Substitutions in a minibinder against a lipocalin-like protein

The target is a lipocalin-like domain-containing protein from Spirosomataceae, or possibly one domain of it: MNTFLRASLLLLVCFSCKEETPAPTKTELLTGRPWKWVGGAVTPAFDVFSNGNLSNGEYWSQAPKCWQDDIRVFTTAGKFTHEEGATKCNVADPQIYAQGTWQFDASEKVVKINDSALGEQMWEIQELTATTLKVVEVYQEKGKTYTFNYSFTR

The starting design is a 64-residue minibinder: QPMVQKELLRIPGYKEAKEFKEEFEKDPKAFAEKIAGSKEDLELIKKYPLPFYIELMEEIEKLQ

Modelled complex:
Amino acid sequence: MNTFLRASLLLLVCFSCKEETPAPTKTELLTGRPWKWVGGAVTPAFDVFSNGNLSNGEYWSQAPKCWQDDIRVFTTAGKFTHEEGATKCNVADPQIYAQGTWQFDASEKVVKINDSALGEQMWEIQELTATTLKVVEVYQEKGKTYTFNYSFTR
Amino acid sequence: QPMVQKELLRIPGYKEAKEFKEEFEKDPKAFAEKIAGSKEDLELIKKYPLPFYIELMEEIEKLQ
């Protein structure tokens, strides 16, 4: 009883100090494991595939399958890579399709990516969990503003 | 350009079709004259069914 009572008091103090394990940071959630592109949408209507048909909402069902096995990796050192998977869109492309750098903005709401192949990308984070990354890219053309949603999973 | 359209340029045919469309827009008659005898290029443009193919075929018909 005396040994258990002293151990119980210590346990009670530990339970009263909950939140000893902080939630993951955005850097911890974003980095490490590869992301796969699994969804895309646009609003208002836009000719996403340059085929004269306007996409309004989800367009992923029309997306090439060779995008789906690519991986995107962010490192804690600020490196970004985009690698082809088992299926290349162009067989002549290198296995490491693109690489460059990434950084958050000051508020950690935007991921800036400088990609060797695709140039600068600015992703506003809508959702970031251990398994889900949803971002928005705002694009302006001829006085109209388009919101492109991209969804990634791991 | 949004990321999704940059990704489309990785797919064979999309970049080439876009370059053809830009060339057509600069001088439709000259492009139609150049391309009319190229079955391979016409099939590429038709395969990526941009509104461009319809306009191009109308210009080619004017050459006849």

The binder's first helix lies against an aromatic surface that includes target Trp37, Trp67, Phe148 and Tyr150. Nearby are the charged target residues Asp70, Arg72 and Glu84, and a target loop spanning Phe46 to Gly52. All structures and outcomes here come from computed predictions, not from measurement.

Each design is made from, and compared with, the best so far, called the working design. Residues belong to the binder unless identified as the target's.

Design 1. The substitutions are Glu7Trp/Ile11Asn/Tyr14Ile. Predicted outcome: a large loss of affinity. Originally, Glu7 in helix 1 forms a salt bridge with target Arg72, Ile11 in the next loop rests on target Pro64 and Cys89, and Tyr14 in helix 2 grazes target Phe49. The variant cannot be placed reliably on the target. Losing a charge pair and a nonpolar contact could explain this, but the three effects are not separable.

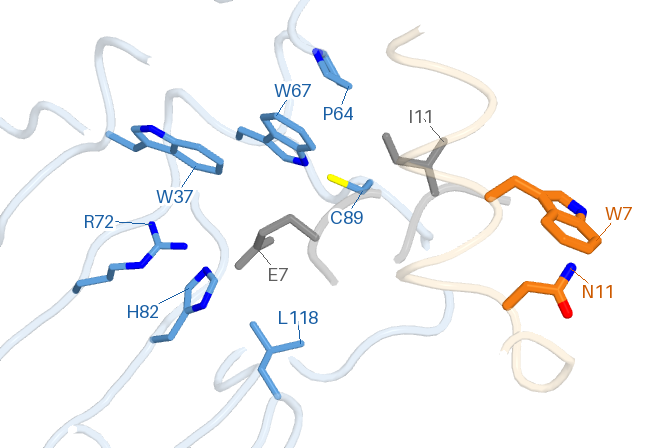
Glu7Trp/Ile11Asn overlaid on the earlier pose near target Trp37, Pro64, Trp67 and Arg72, with old side chains gray, new ones orange and target residues blue. Each close-up shows one of several predicted models, with close polar atoms joined by dashes; the text follows the consensus of the predictions, so the two can differ.

Design 2. For binding to the target, Pro49Leu is predicted to be beneficial. In this loop, proline only brushes target Asn51, whereas leucine settles against target Ser50. The added contact or a freer backbone may outweigh the loss of Gln5's hydrogen bond to target Asp47. This becomes the working design.

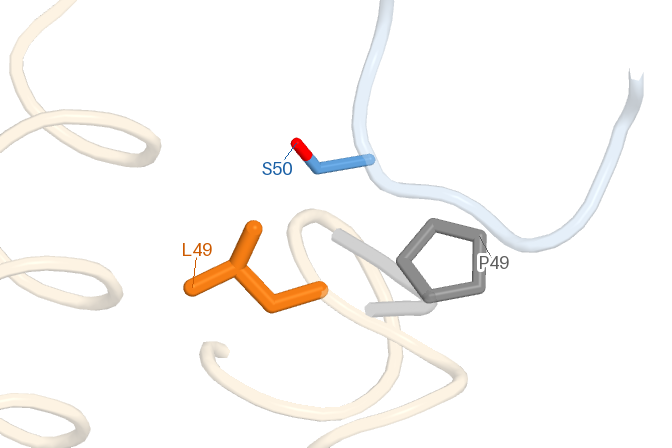
Pro49Leu beside target Ser50, with the old binder overlaid on the new pose.

Design 3. Gln1Arg/Gln5Met/Arg10Ala is expected to strongly disfavor complex formation. Gln1 has little contact to lose, but in helix 1, Gln5 hydrogen-bonds to the backbone of target Val48, and Arg10 forms salt bridges with target Asp70 and Glu84. Methionine and alanine cannot supply these polar interactions, which may be why no dependable binding arrangement emerges. The substitutions are dropped.

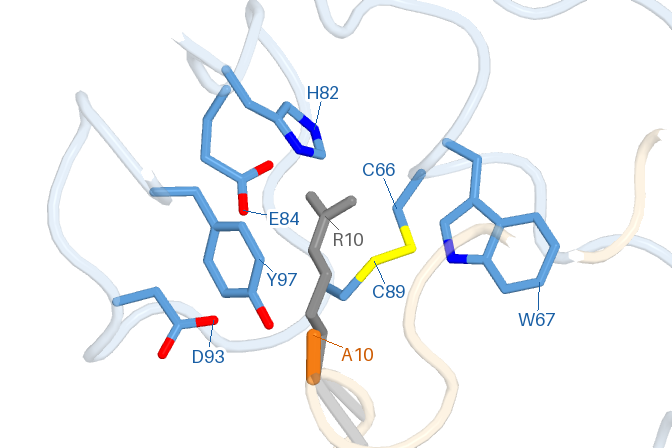
Arg10Ala overlaid on the earlier pose near target His82, Glu84, Cys89 and Tyr97.

Design 4. The substitution is Pro51Tyr. Predicted outcome: essentially no change in affinity. Proline in helix 5 lies against target Asn51 and Gly52. Tyrosine keeps only the glycine contact, and Gln5 loses its bond to target Val48. The larger ring brings no evident advantage, so Pro51 stays.

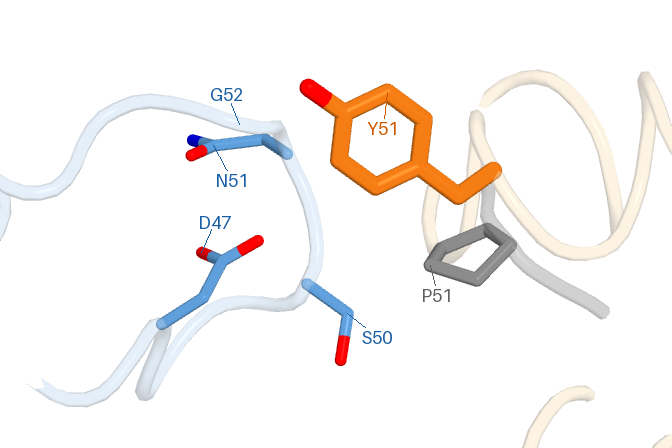
Pro51Tyr near target Asp47, Ser50, Asn51 and Gly52.

Design 5. For binding to the target, Ile11Ala is predicted to be severely detrimental. Isoleucine's branched side chain reaches target Pro64 and Cys89, and with alanine the binder has no reliable placement. A methyl group is probably too small to cover this nonpolar patch. Ile11 is retained.

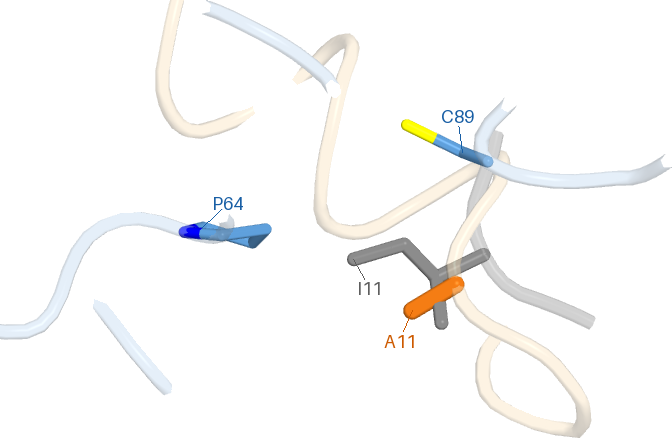
Ile11Ala overlaid on the earlier pose beside target Pro64 and Cys89.

Design 6. Leu49Asn is expected to strongly favor complex formation. Direct contacts do not explain it: asparagine touches target Ser50 less than leucine does, and Pro51 eases away from target Asn51 and Gly52. Tyr14, however, gains a hydrogen bond to the backbone of target Phe49. Asparagine often suits turns and may help by reshaping the binder's loop. It is carried forward.

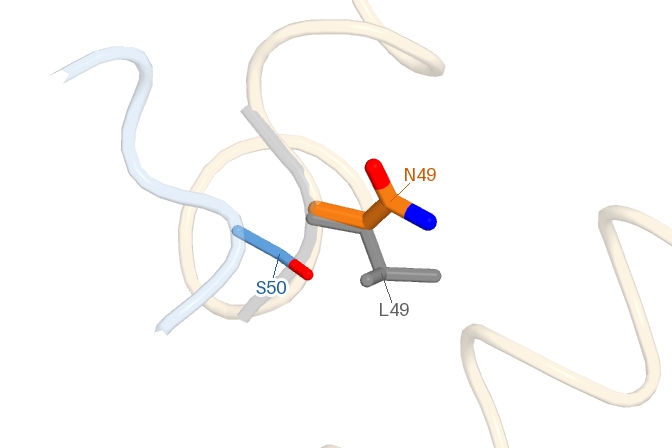
Leu49Asn beside target Ser50.

Design 7. The substitutions are Gln1Met/Glu33Lys/Leu50Lys. Predicted outcome: a gain of affinity. Position 1 still skims target Glu137 and Tyr139, and position 33 in helix 3 still makes no lasting contact. In helix 5, Lys50 keeps leucine's backbone hydrogen bond with target Ser50 and its contact with target Asn51. These unchanged contacts leave the gain unexplained, and all three substitutions enter the working design together.

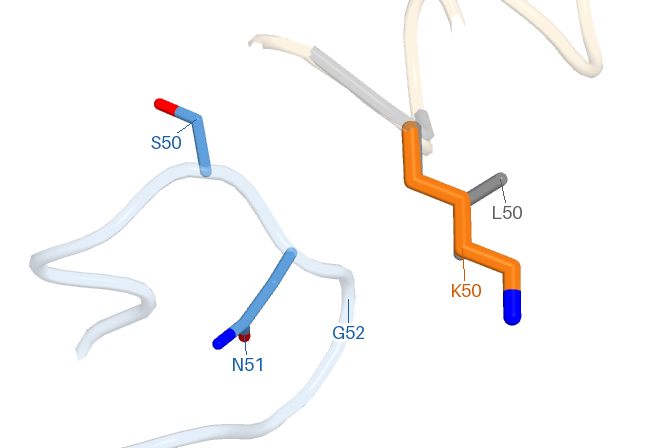
Leu50Lys near target Ser50, Asn51 and Gly52.

Design 8. For binding to the target, Phe20Leu/Tyr48Leu/Asn49Leu is predicted to be highly detrimental. Position 20 in helix 2 stays off the interface, and position 48 in helix 4 stays at its fringe. Asn49 now rests against target Ser50, which leucine only grazes. Val4 also loses its packing against target Tyr150, and Glu7 its backbone hydrogen bond to target Trp67, suggesting a disturbance that reaches helix 1. Nothing is kept.

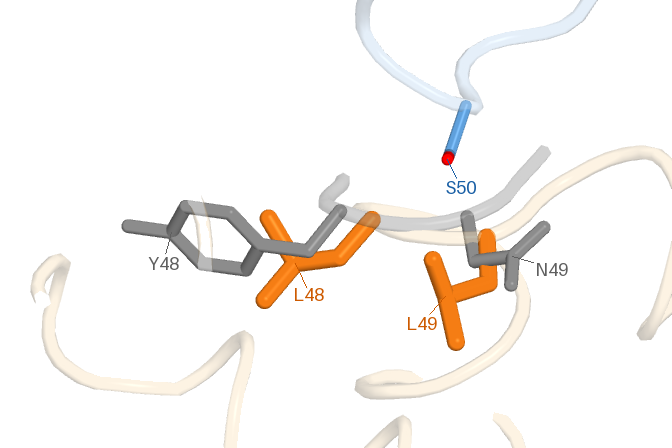
Tyr48Leu/Asn49Leu near target Ser50.

Design 9. Tyr48Leu/Asn49Ile/Ile54Lys is expected to sharply disfavor complex formation. Leu48 is peripheral, Ile49 loosens contact with target Ser50, and neither residue at position 54 in helix 5 engages the target steadily. Lys50 loses its hold on target Ser50 and Asn51, and Glu7 its bond to target Trp67. A beta-branched residue may fit the loop poorly, though its effect is not isolated. The working design stands.

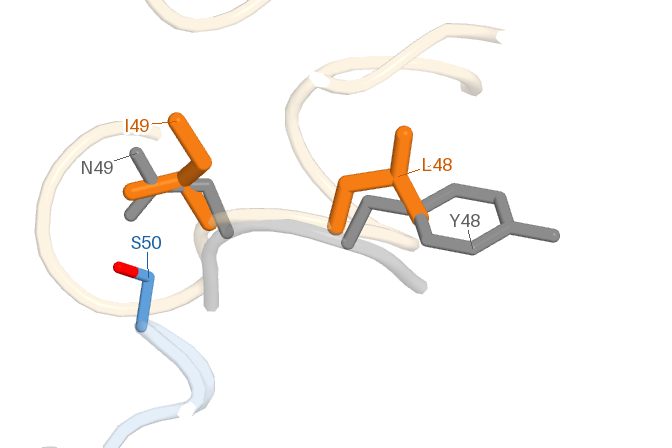
Tyr48Leu/Asn49Ile near target Ser50.

Design 10. The substitution is Tyr48Leu alone. Predicted outcome: a loss of affinity. Both side chains merely brush the target loop, yet the hydrogen bonds around them rearrange. Gln5 and Tyr14 lose theirs to the backbone of target Val48 and Phe49, while Gln5 and Asn49 gain bonds to target Ser50. Tyrosine may help position these neighbors, and it stays.

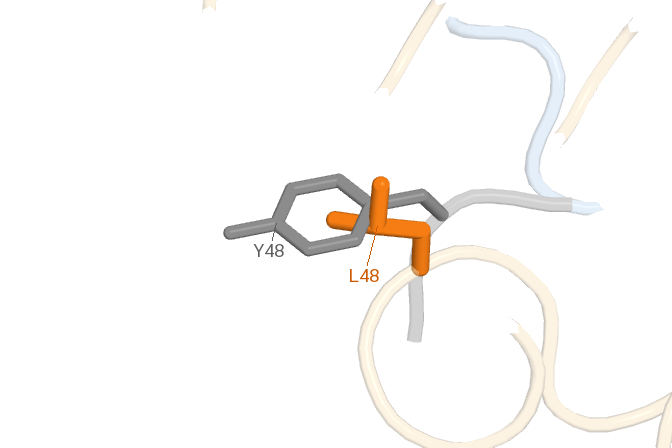
Tyr48Leu, with no target residue close enough to be drawn.

Design 11. For binding to the target, Asn49Leu is predicted to be strongly detrimental. Contact with target Ser50 thins and Glu7 again loses its bond to target Trp67, although Gln5 and Pro51 gain contacts with the target loop. This mirrors design 6 and shows that one substitution could account for much of the loss in design 8. Asn49 remains.

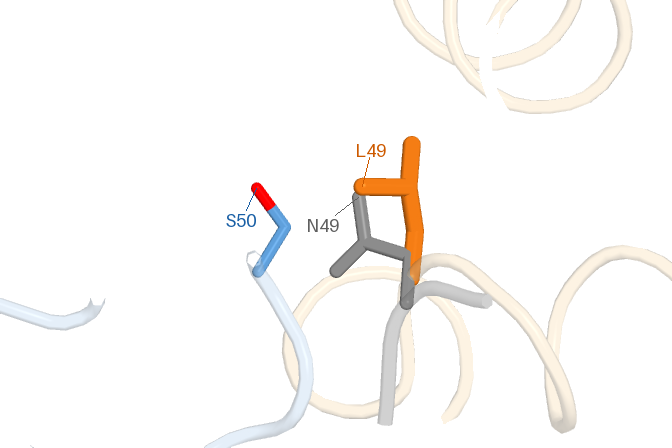
Asn49Leu beside target Ser50.

Design 12. Leu8Val is expected to disfavor complex formation. Valine still meets target Phe49 and Trp67, but Gln5 and Tyr14 trade their hydrogen bonds to the target backbone for other contacts, and Asn49 slips from target Ser50. Shorter and less suited to a helix, valine may alter how helix 1 sits. Leu8 is kept.

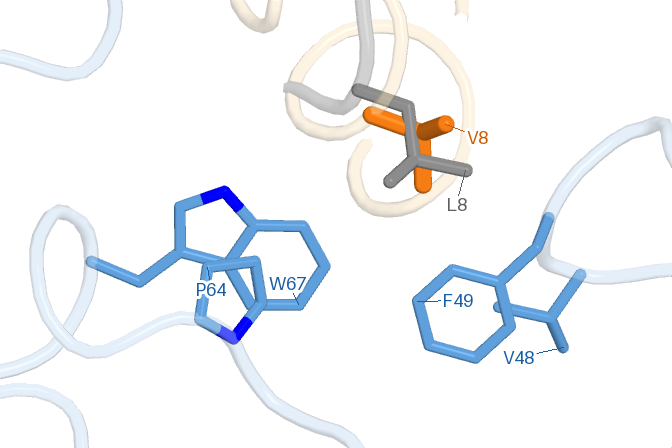
Leu8Val among target Val48, Phe49, Pro64 and Trp67.

Design 13. The substitution is Glu7Lys. Predicted outcome: a large loss of affinity. Glutamate pairs with target Arg72 and lies against target Trp37 and Trp67. Lysine pairs instead with target Asp70 and Glu84, the partners of Arg10. Meanwhile, Lys6 approaches the like-charged target Arg72, Met3 leaves target Trp37, and Val4 leaves target Trp67. The new salt bridges apparently cannot make up for a poorly seated helix, so Glu7 stays.

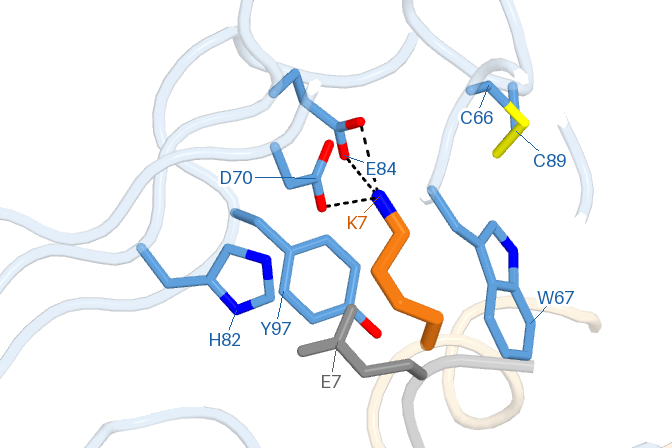
Glu7Lys near target Trp67, Asp70, His82, Glu84 and Tyr97.

Design 14. For binding to the target, Phe20Leu is predicted to be roughly neutral. Neither side chain makes sustained contact with the target, and this substitution probably contributes little to the loss in design 8. It is not adopted.

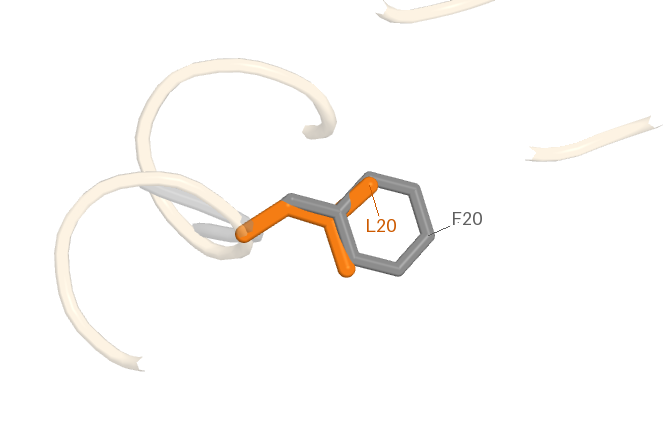
Phe20Leu, with no target residue near enough to appear.

Design 15. Leu8Phe/Asn49His/Pro51Ile is expected to greatly disfavor complex formation. Phe8 adds a contact with target Pro64, His49 keeps the one with target Ser50, and Ile51 packs more closely along the target loop, gaining a backbone hydrogen bond. Elsewhere, Pro2 leaves target Phe46, and Gln5 and Glu7 lose hydrogen bonds to target Asp47 and Trp67, respectively. The extra local packing may come at the expense of helix 1, though no single substitution can be blamed. All are discarded.

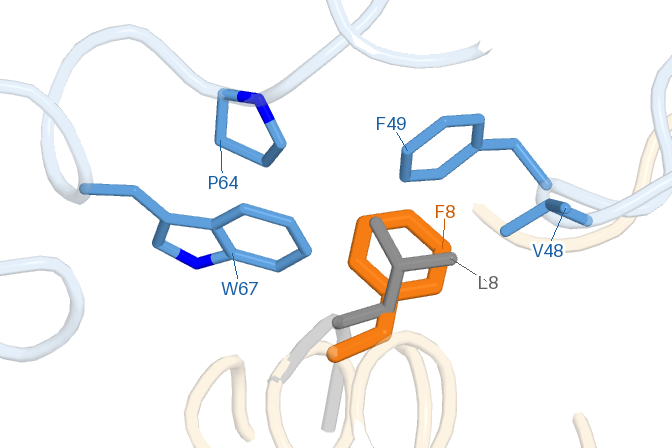
Leu8Phe among target Val48, Phe49, Pro64 and Trp67.

Design 16. The substitution is Met1Leu. Predicted outcome: a loss of affinity. Either residue at the N-terminus only skims target Glu137 and Tyr139, so the contacts offer no explanation. Met1 is retained.

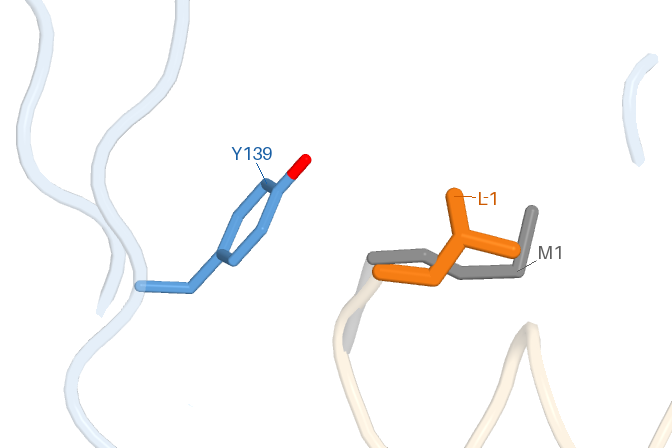
Met1Leu beside target Tyr139.

The best overall is design 7, which carries Gln1Met/Glu33Lys/Pro49Asn/Leu50Lys relative to the start. Its interface is modelled with confidence, and its predicted binding is far better than that of the starting design.

Its sequence is: MPMVQKELLRIPGYKEAKEFKEEFEKDPKAFAKKIAGSKEDLELIKKYNKPFYIELMEEIEKLQ

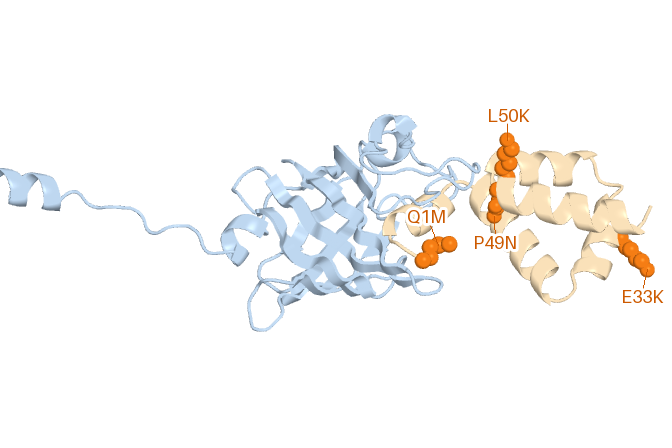
The whole final complex, with the target pale blue, the binder pale orange and the side chains that differ from the start as orange spheres.

Against this target, the predictions favor a binder whose first helix stays seated on the aromatic surface. Pro2, Met3 and Val4 supply nonpolar packing there, although none is varied. Single substitutions support an acidic Glu7 facing target Arg72, leucine over valine at position 8, and a sizeable hydrophobic Ile11 against target Pro64 and Cys89. Gln5 offers hydrogen bonds to the target backbone and Arg10 a positive charge for target Asp70 and Glu84, but these two are tested only in combination.

Along the target loop around Ser50, the predictions favor the small, polar Asn49, which gives the clearest gain, and the aromatic Tyr48, with hydrogen bonds from Tyr14 and the Lys50 backbone. Methionine is also preferred to leucine at position 1. The changes to avoid are reversing the charge at position 7, shortening the side chain at 8 or 11, returning to leucine at 49, and adding bulk that costs the first helix its existing contacts.